The site on this thioredoxin-like fold domain-containing protein posed a mixed chemical problem. Aliphatic side chains lay among charged lysines and glutamates and beside exposed loop backbone, so a binder had to cover nonpolar surface without stranding polar groups. The starting binder was a 118-residue nanobody. All structures and outcomes described here were computed, not measured.

Target: MGHNIEVFTAGCHLCKETMEIVQKAKCSECTVTEYNILEKCESEICLKKAKEYGIKTVPTIVIDRKIAIEGKPTTRQVKDALGL

Starting nanobody: EVQLLESGGGEVQPGGSLRLSCAASGFTFSDYDMHWYRQAPGKQREWVSTIYDEEVILYAESVKGRFTISRDNAKNTLYLQMSSLRAEDTAVYYCARRDDDDPDAFVWGQGTLVTVKP

This is the structural model for those sequences.
């Protein structure tokens, strides 16, 4: 059973580090989707998700439709949030 | 012609506050999402904050709780209220609007220098 991991980013240094940590810590059956808030194609879906989840900062990690971690995580934080 | 002009930069002690302004002209200001970026010496320009509409305001984690973006559409002005400033906040701060023709490009202001003395 995998988790749906959604990471809200803006192309910042901490965002890149966050994506690297998430990719290394995720389960093999987890999915990771990056929502870069600065990309043009994003206006409807990225903003709609940000409103729905109440995203206020980036990077932010959403797991299974709930905000799990705000800011750059540690590997331990990601694994704990995934029950690993 | 689209113009963005930042002001309000200066020298400040750690823990101090500054308010940056960005005067916009040449476009319908209220129709655009507005951004603040900054660039420290020798580093790439980095995103700080965006105001999309009244309900969607986003901050880089590094400035969360210390910086507040706002806008006054009647005055065509974007603001960044900075508090609890740290040495790492030293940078040239830029106001930005996305380009109409190139989805990957921004229209930038000239920048205003913020220096936080150690």
């Amino acid at each position: 059973m995998g988790h749906n991991i959604e990471v809200f980013t803006a192309g910042c240094h901490l965002c890149k580090e966050t994506m690297e940590i998430v990719q290394k810590a995720k389960c093999s059956e987890c999915t990771v989707t990056e929502y870069n808030i600065l990309e043009k194609c994003e206006s409807e879906i990225c903003l709609k998700k940000a409103k729905e989840y109440g995203i206020k900062t980036v990077p932010t990690i959403v797991i299974d439709r709930k905000i799990a971690i705000e800011g750059k995580p540690t590997t331990r934080q990601v694994k704990d949030a995934l029950g690993l | 012609e689209v113009q963005l002009l930042e002001s309000g930069g200066g020298e400040v002690q750690p823990g101090g506050s500054l308010r940056l302004s960005c005067a916009a002209s040449g476009f319908t200001f209220s129709d655009y999402d507005m951004h603040w970026y900054r660039q420290a010496p020798g580093k790439q320009r980095e995103w700080v904050s965006t105001i999309y509409d009244e309900e969607v305001i986003l901050y880089a984690e590094s400035v969360k709780g210390r910086f507040t973006i706002s806008r006054d559409n009647a005055k065509n002005t974007l603001y960044l209220q900075m508090s609890s400033l740290r040495a790492e906040d030293t940078a040239v701060y830029y106001c930005a609007r996305r380009d109409d023709d190139d989805p990957d490009a921004f229209v930038w202001g000239q920048g205003t220098l913020v220096t936080v003395k150690p």

Numbering is sequential along each chain and follows no antibody scheme. In the starting model, binder framework residue Trp47 rested against target Ala10, Ile37, Leu38 and Val58. Binder Tyr59 and Glu61 paired their backbones with the target loop spanning Lys56 to Val58. Binder Lys64 formed a salt bridge with target Glu70, and binder Arg98 hydrogen-bonded to the backbone of target Leu38. Each variant was built on the best design so far, called the baseline.

## Variant 1: Tyr52Phe

Tyr52Phe was predicted to be neutral for binding, and was not kept. This CDR2 tyrosine lay against target Leu47 and hydrogen-bonded to the backbone of target Ile37. Phenylalanine, lacking the hydroxyl, retained only the nonpolar contact, suggesting that the bond was dispensable in the starting design.

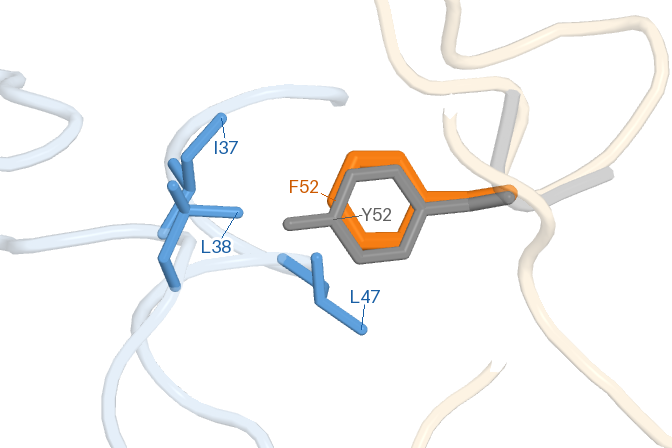
Tyr52Phe is shown with the old side chain in gray, the new one in orange, and target Ile37, Leu38 and Leu47 in blue. Here and below, any dashes link polar atoms that lie close in one sampled model; a bond that most other predictions lack is treated as absent in the text.

## Variant 2: Pro103Arg

With Pro103Arg, the binder was expected to bind much as before, so the baseline stood. The CDR3 proline had touched target Lys40, whereas arginine found no lasting partner. Elsewhere, binder Glu55 gained packing against target Lys51.

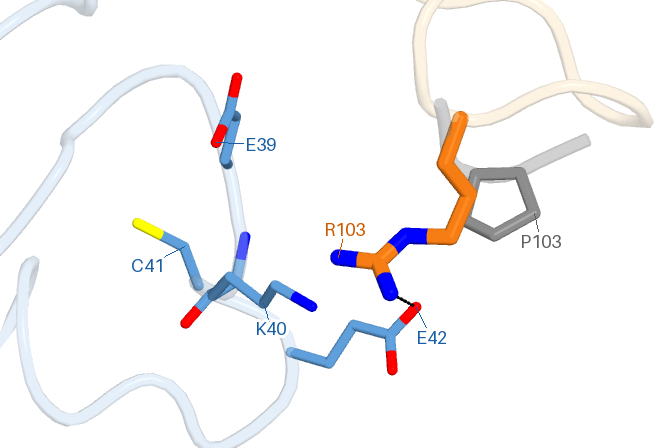
Pro103Arg is shown near target Glu39, Lys40, Cys41 and Glu42.

## Variant 3: Tyr52Gly

Modelling placed Tyr52Gly level with the baseline, which was retained. Removing the side chain erased its contacts with target Ile37 and Leu47. Meanwhile, binder Tyr37 settled against target Leu38 and binder Glu55 against target Lys51, which may have compensated.

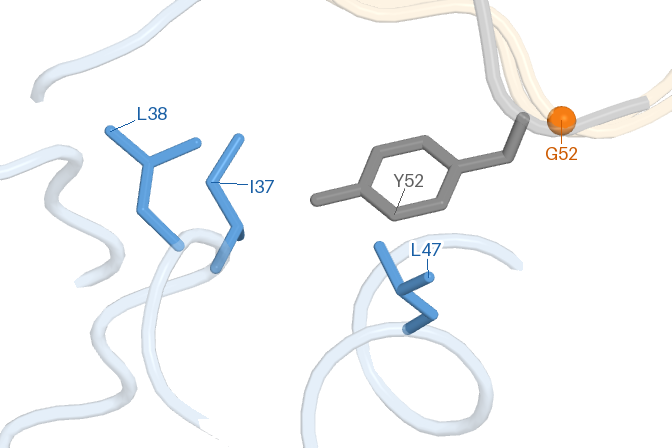
Tyr52Gly is shown with target Ile37, Leu38 and Leu47.

## Variant 4: Tyr52Trp + Glu55Trp

Tyr52Trp + Glu55Trp was predicted to be unfavorable for binding, and was dropped. It replaced both the tyrosine contacting target Ile37 and Leu47 and the glutamate forming a salt bridge with target Lys51. The variant could not be placed reliably on the target. Two bulky indoles may have crowded CDR2, but neither mutation was tested alone.

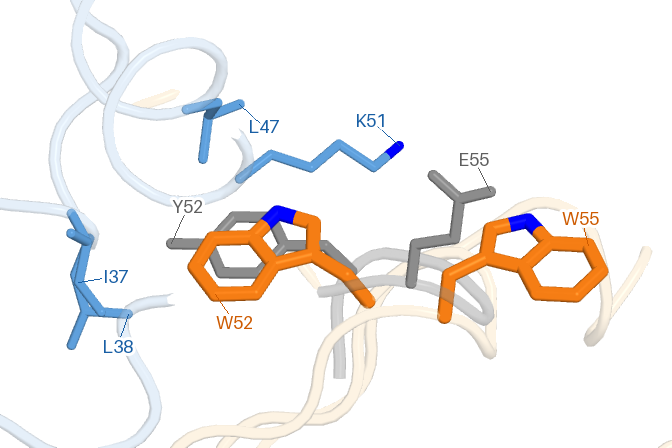
Tyr52Trp + Glu55Trp is shown with target Ile37, Leu38, Leu47 and Lys51.

## Variant 5: Asp31Gly + Asp102Asn

With Asp31Gly + Asp102Asn, predicted binding stayed about the same, and the pair was not adopted. The mutations removed negative charges from CDR1 and CDR3, respectively, but neither position engaged the target consistently before or after.

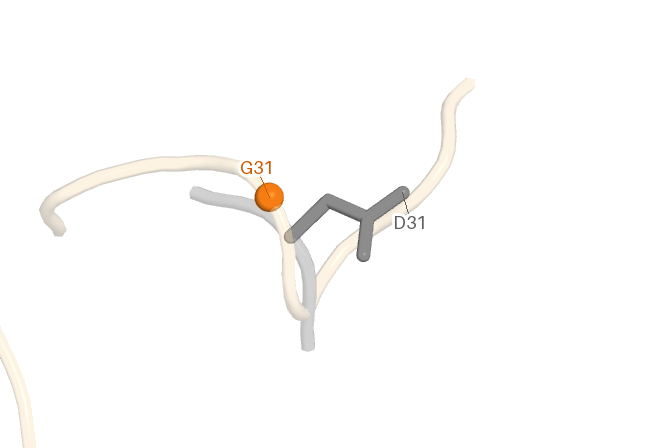
Asp31Gly is shown, with no target residue close enough to draw.

## Variant 6: Asp102Asn

Asp102Asn alone was computed to be level with the baseline, leaving the starting design in place. Neither the acid nor the amide held a contact with the target, so this CDR3 charge appeared to matter little.

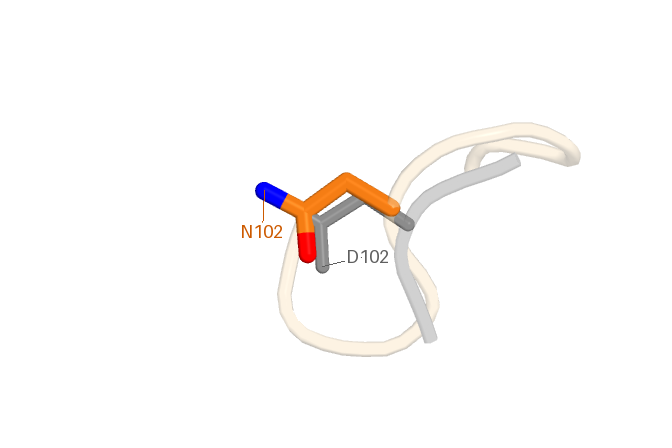
Asp102Asn is shown, with no target residue within drawing range.

## Variant 7: Leu58Asp + Tyr59His

Leu58Asp + Tyr59His was unfavorable for predicted binding, and was set aside. In CDR2, Leu58 had nestled against target Ile37, Ile55 and Lys56, while Tyr59 paired its backbone with target Lys56 and Val58. No dependable arrangement emerged for the variant. Burying a carboxylate among aliphatic groups was a plausible cost, although its effect could not be separated from that of the histidine.

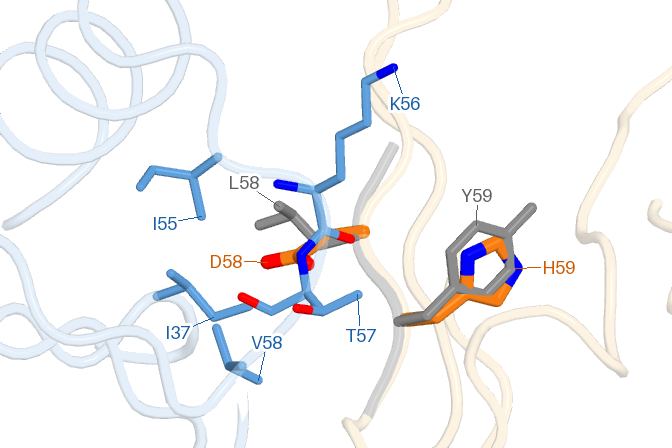
Leu58Asp + Tyr59His is laid onto the earlier design's pose beside target Ile37 and Ile55 through Val58.

## Variant 8: Val56Tyr

With Val56Tyr, the binder was predicted to bind far more avidly, and this became the baseline. The CDR2 valine had only grazed target Leu47 and Lys51. Tyrosine lay along the target's helical residues Leu47, Ala50 and Lys51, and hydrogen-bonded to the backbone of target Ala50 and Ile55.

The likely advantage was a ring long enough to cover the helix surface while delivering a hydroxyl to main-chain groups. Binder Glu61 also gained contact with target Thr57. The salt bridge from binder Glu55 to target Lys51 disappeared, apparently an affordable loss.

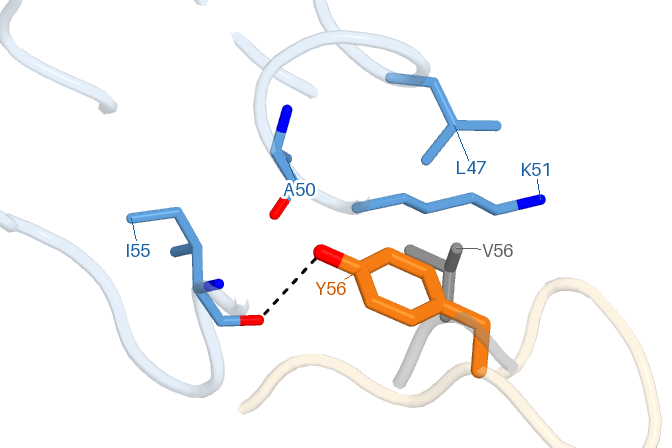
Val56Tyr is shown with target Leu47, Ala50, Lys51 and Ile55.

## Variant 9: Leu58Val + Tyr59Leu

Modelling placed Leu58Val + Tyr59Leu above the baseline, and both mutations were carried forward with Val56Tyr. Valine at binder position 58 kept contact with target Ile37 and Lys56, gave up target Ile55, and added target Thr57 and Val58. Binder Leu59 preserved the pairing with target Lys56 and Val58, which used only main-chain atoms. The compact, branched valine may have fitted the loop better, but the gain could be assigned only to the pair.

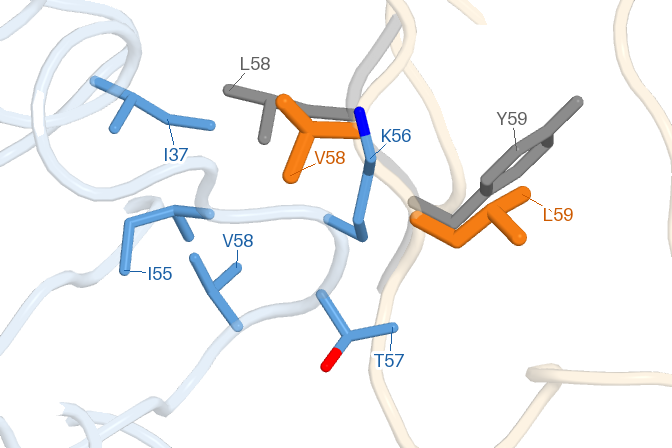
Leu58Val + Tyr59Leu is shown with target Ile37 and Ile55 through Val58.

## Variant 10: Tyr56Val

The reversion Tyr56Val was predicted to be strongly unfavorable for binding, so tyrosine stayed. In this baseline, it touched target Leu47 and Lys51 and bonded to the backbone of target Ala50 and Ile55. With valine restored, the binder's placement became uncertain, supporting the view that tyrosine anchored CDR2.

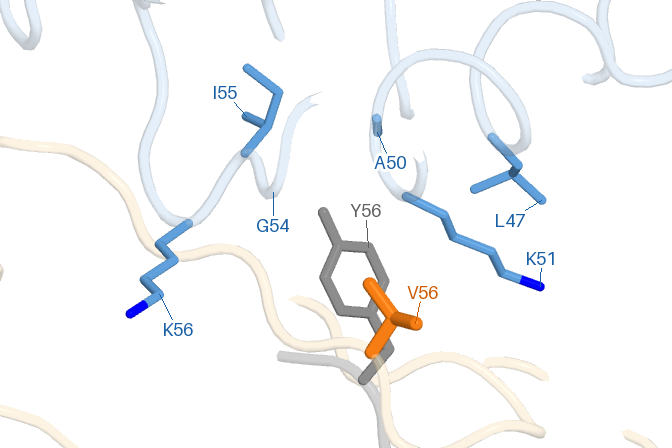
Tyr56Val is shown with target residues including Leu47, Ala50, Lys51 and Ile55.

## Variant 11: Tyr56Asn

With Tyr56Asn, the binder was expected to bind far less avidly, and the baseline held. No trustworthy complex was obtained, so new contacts could not be read. Asparagine can form hydrogen bonds, but it probably lacked both the reach to the target backbone and the ring's broad surface.

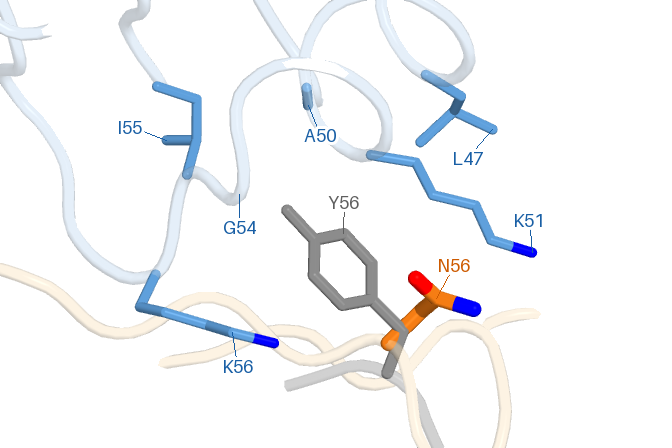
Tyr56Asn is shown near target Leu47, Ala50, Lys51 and Gly54 through Lys56.

## Variant 12: Val58Met

The computed comparison put the binder mutation Val58Met far below the baseline, and valine was retained. Methionine still touched target Ile37, Lys56, Thr57 and Val58, and added target Ile55. The contacts alone did not explain the loss, though a longer, more flexible chain may have been costly to accommodate.

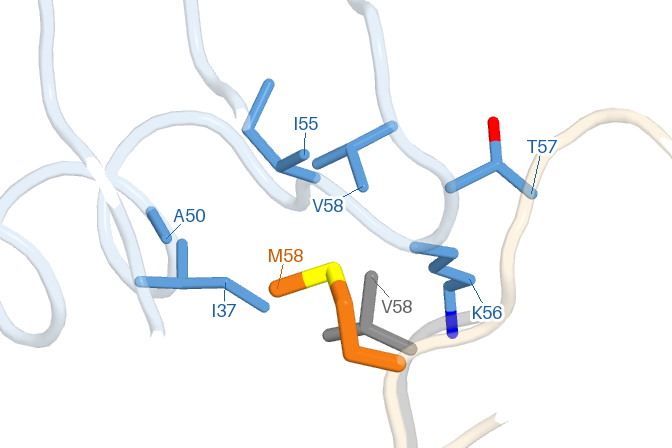
Val58Met is shown with target Ile37, Ala50 and Ile55 through Val58.

## Variant 13: Val58Thr

Val58Thr in the binder was predicted to be highly unfavorable, and was discarded. Threonine resembles valine in shape but replaces a methyl with a hydroxyl. It held on to target Ile37 while losing target Lys56, Thr57 and Val58, and binder Tyr52 lost its bond to the target Ile37 backbone. The position appeared to need nonpolar character as well as compactness.

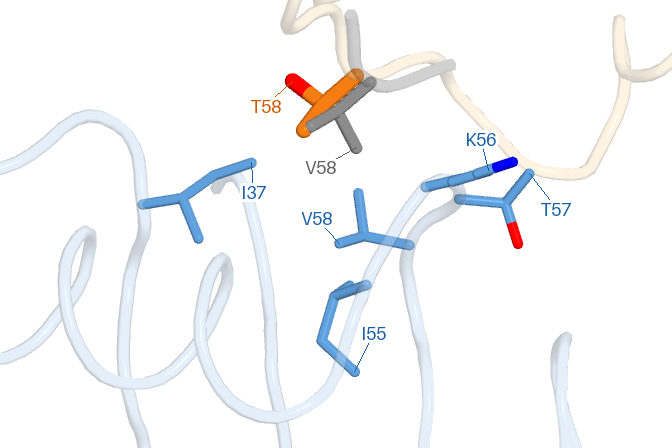
Val58Thr is shown with target Ile37 and Ile55 through Val58.

## Variant 14: Tyr56Trp

With Tyr56Trp, modelled binding was much weaker, and the mutation was not kept. Tryptophan touched target Ala50 and Lys51 and preserved the bond to the target Ile55 backbone. However, it lost the contact with target Leu47 and the bond to target Ala50, while binder Tyr52 lost its bond to target Ile37. The larger ring probably could not reproduce tyrosine's geometry.

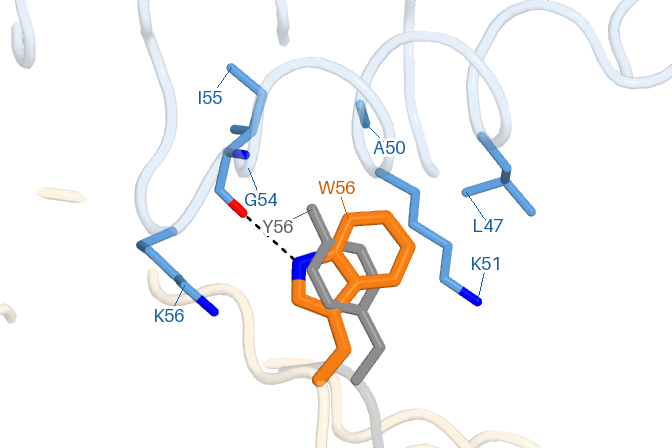
Tyr56Trp is shown with target residues including Leu47, Ala50, Lys51 and Ile55.

## Variant 15: Tyr52Met

Modelling placed Tyr52Met far below the baseline, which remained unchanged. Methionine reached target Leu47 but made no bond to the target Ile37 backbone, and binder Tyr56 lost its own contact with target Leu47. Position 52 had tolerated even glycine in the starting design, so its tyrosine may have acquired a role in supporting binder Tyr56. Methionine had not been tried in that earlier background, leaving this reading tentative.

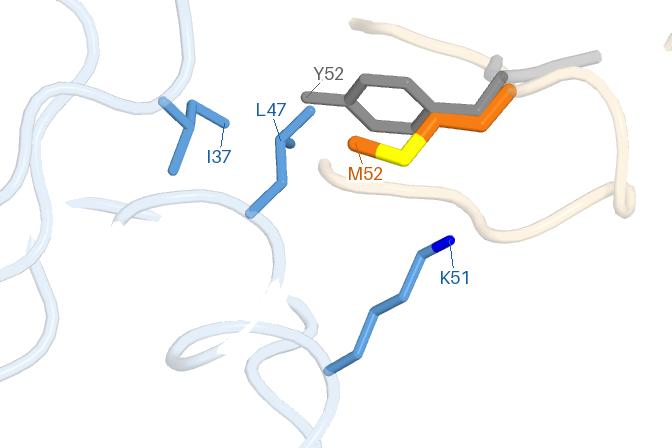
Tyr52Met is shown with target Ile37, Leu47 and Lys51.

## Variant 16: Tyr56Leu + Val58Met

Tyr56Leu + Val58Met was predicted to be unfavorable for binding, and was not adopted. Leucine maintained contact with target Leu47 and Lys51 but offered no hydroxyl for the backbone of target Ala50 and Ile55. Methionine touched target Ile37, Ile55 and Lys56, losing target Thr57 and Val58. Either change could have contributed, and the contacts did not explain why the pair fared less badly than Val58Met alone.

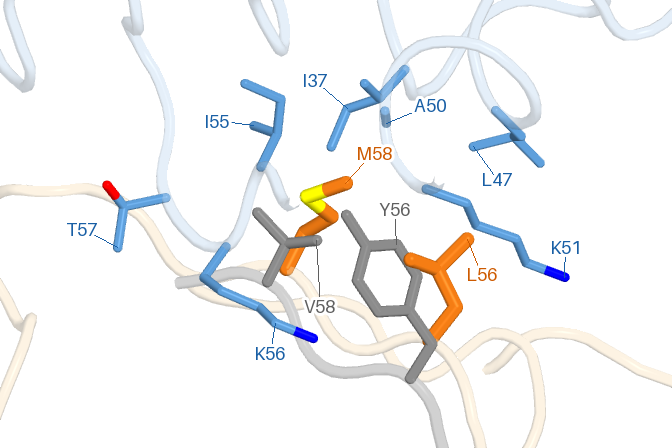
Tyr56Leu + Val58Met is shown with target Ile37, Leu47, Ala50, Lys51 and Ile55 through Thr57.

## Variant 17: Tyr52Asn

With Tyr52Asn, the binder was expected to bind less avidly, so tyrosine was kept. The short amide only brushed target Leu47 and did not bond to the target Ile37 backbone, suggesting insufficient reach. Why it cost less than methionine was not evident from the contacts.

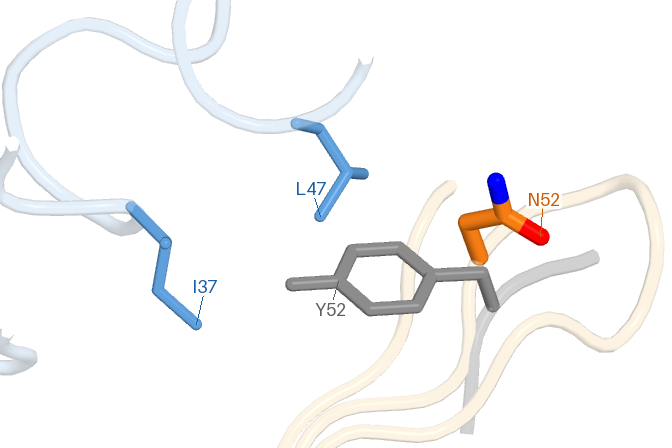
Tyr52Asn is shown with target Ile37 and Leu47.

## The resulting design

The best design carried Val56Tyr + Leu58Val + Tyr59Leu, all in CDR2. It was predicted to bind far better than the starting nanobody, with moderate confidence in the modelled interface.

Final nanobody: EVQLLESGGGEVQPGGSLRLSCAASGFTFSDYDMHWYRQAPGKQREWVSTIYDEEYIVLAESVKGRFTISRDNAKNTLYLQMSSLRAEDTAVYYCARRDDDDPDAFVWGQGTLVTVKP

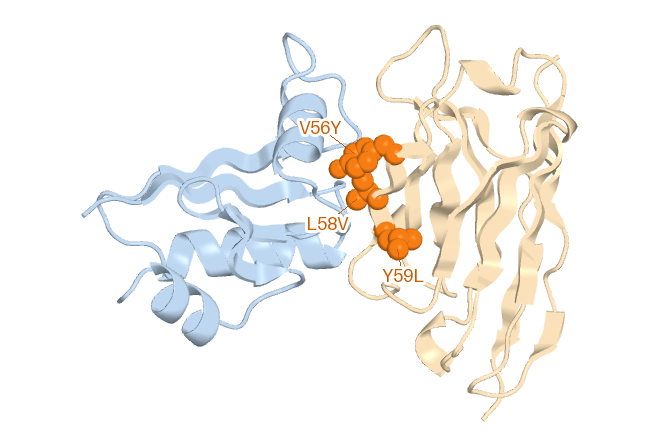
The final complex is shown with the target in pale blue, the binder in pale orange, and the side chains of Val56Tyr + Leu58Val + Tyr59Leu as orange spheres.

For this target, the predictions favored closely fitted nonpolar contact combined with hydrogen bonds to the target backbone. At binder position 56, they favored tyrosine, which covered target Leu47 and Lys51 while bonding to target Ala50 and Ile55. At binder position 58, they favored compact, nonpolar valine, introduced together with Leu59, whose backbone paired with the target loop. Once these were present, tyrosine was also preferred at binder position 52, where it spanned target Ile37 and Leu47.

Binder Trp47, Glu61, Lys64 and Arg98 completed the interface with aromatic packing, backbone bonds and a salt bridge, although alternatives were never tested. Mutations at binder positions 31, 102 and 103 offered no predicted gain. The predictions argued against valine, asparagine or tryptophan at binder position 56, methionine or threonine at 58, and methionine or asparagine at 52 in the final background. Tryptophans at 52 and 55, aspartate at 58 with histidine at 59, and leucine at 56 with methionine at 58 were disfavored as pairs.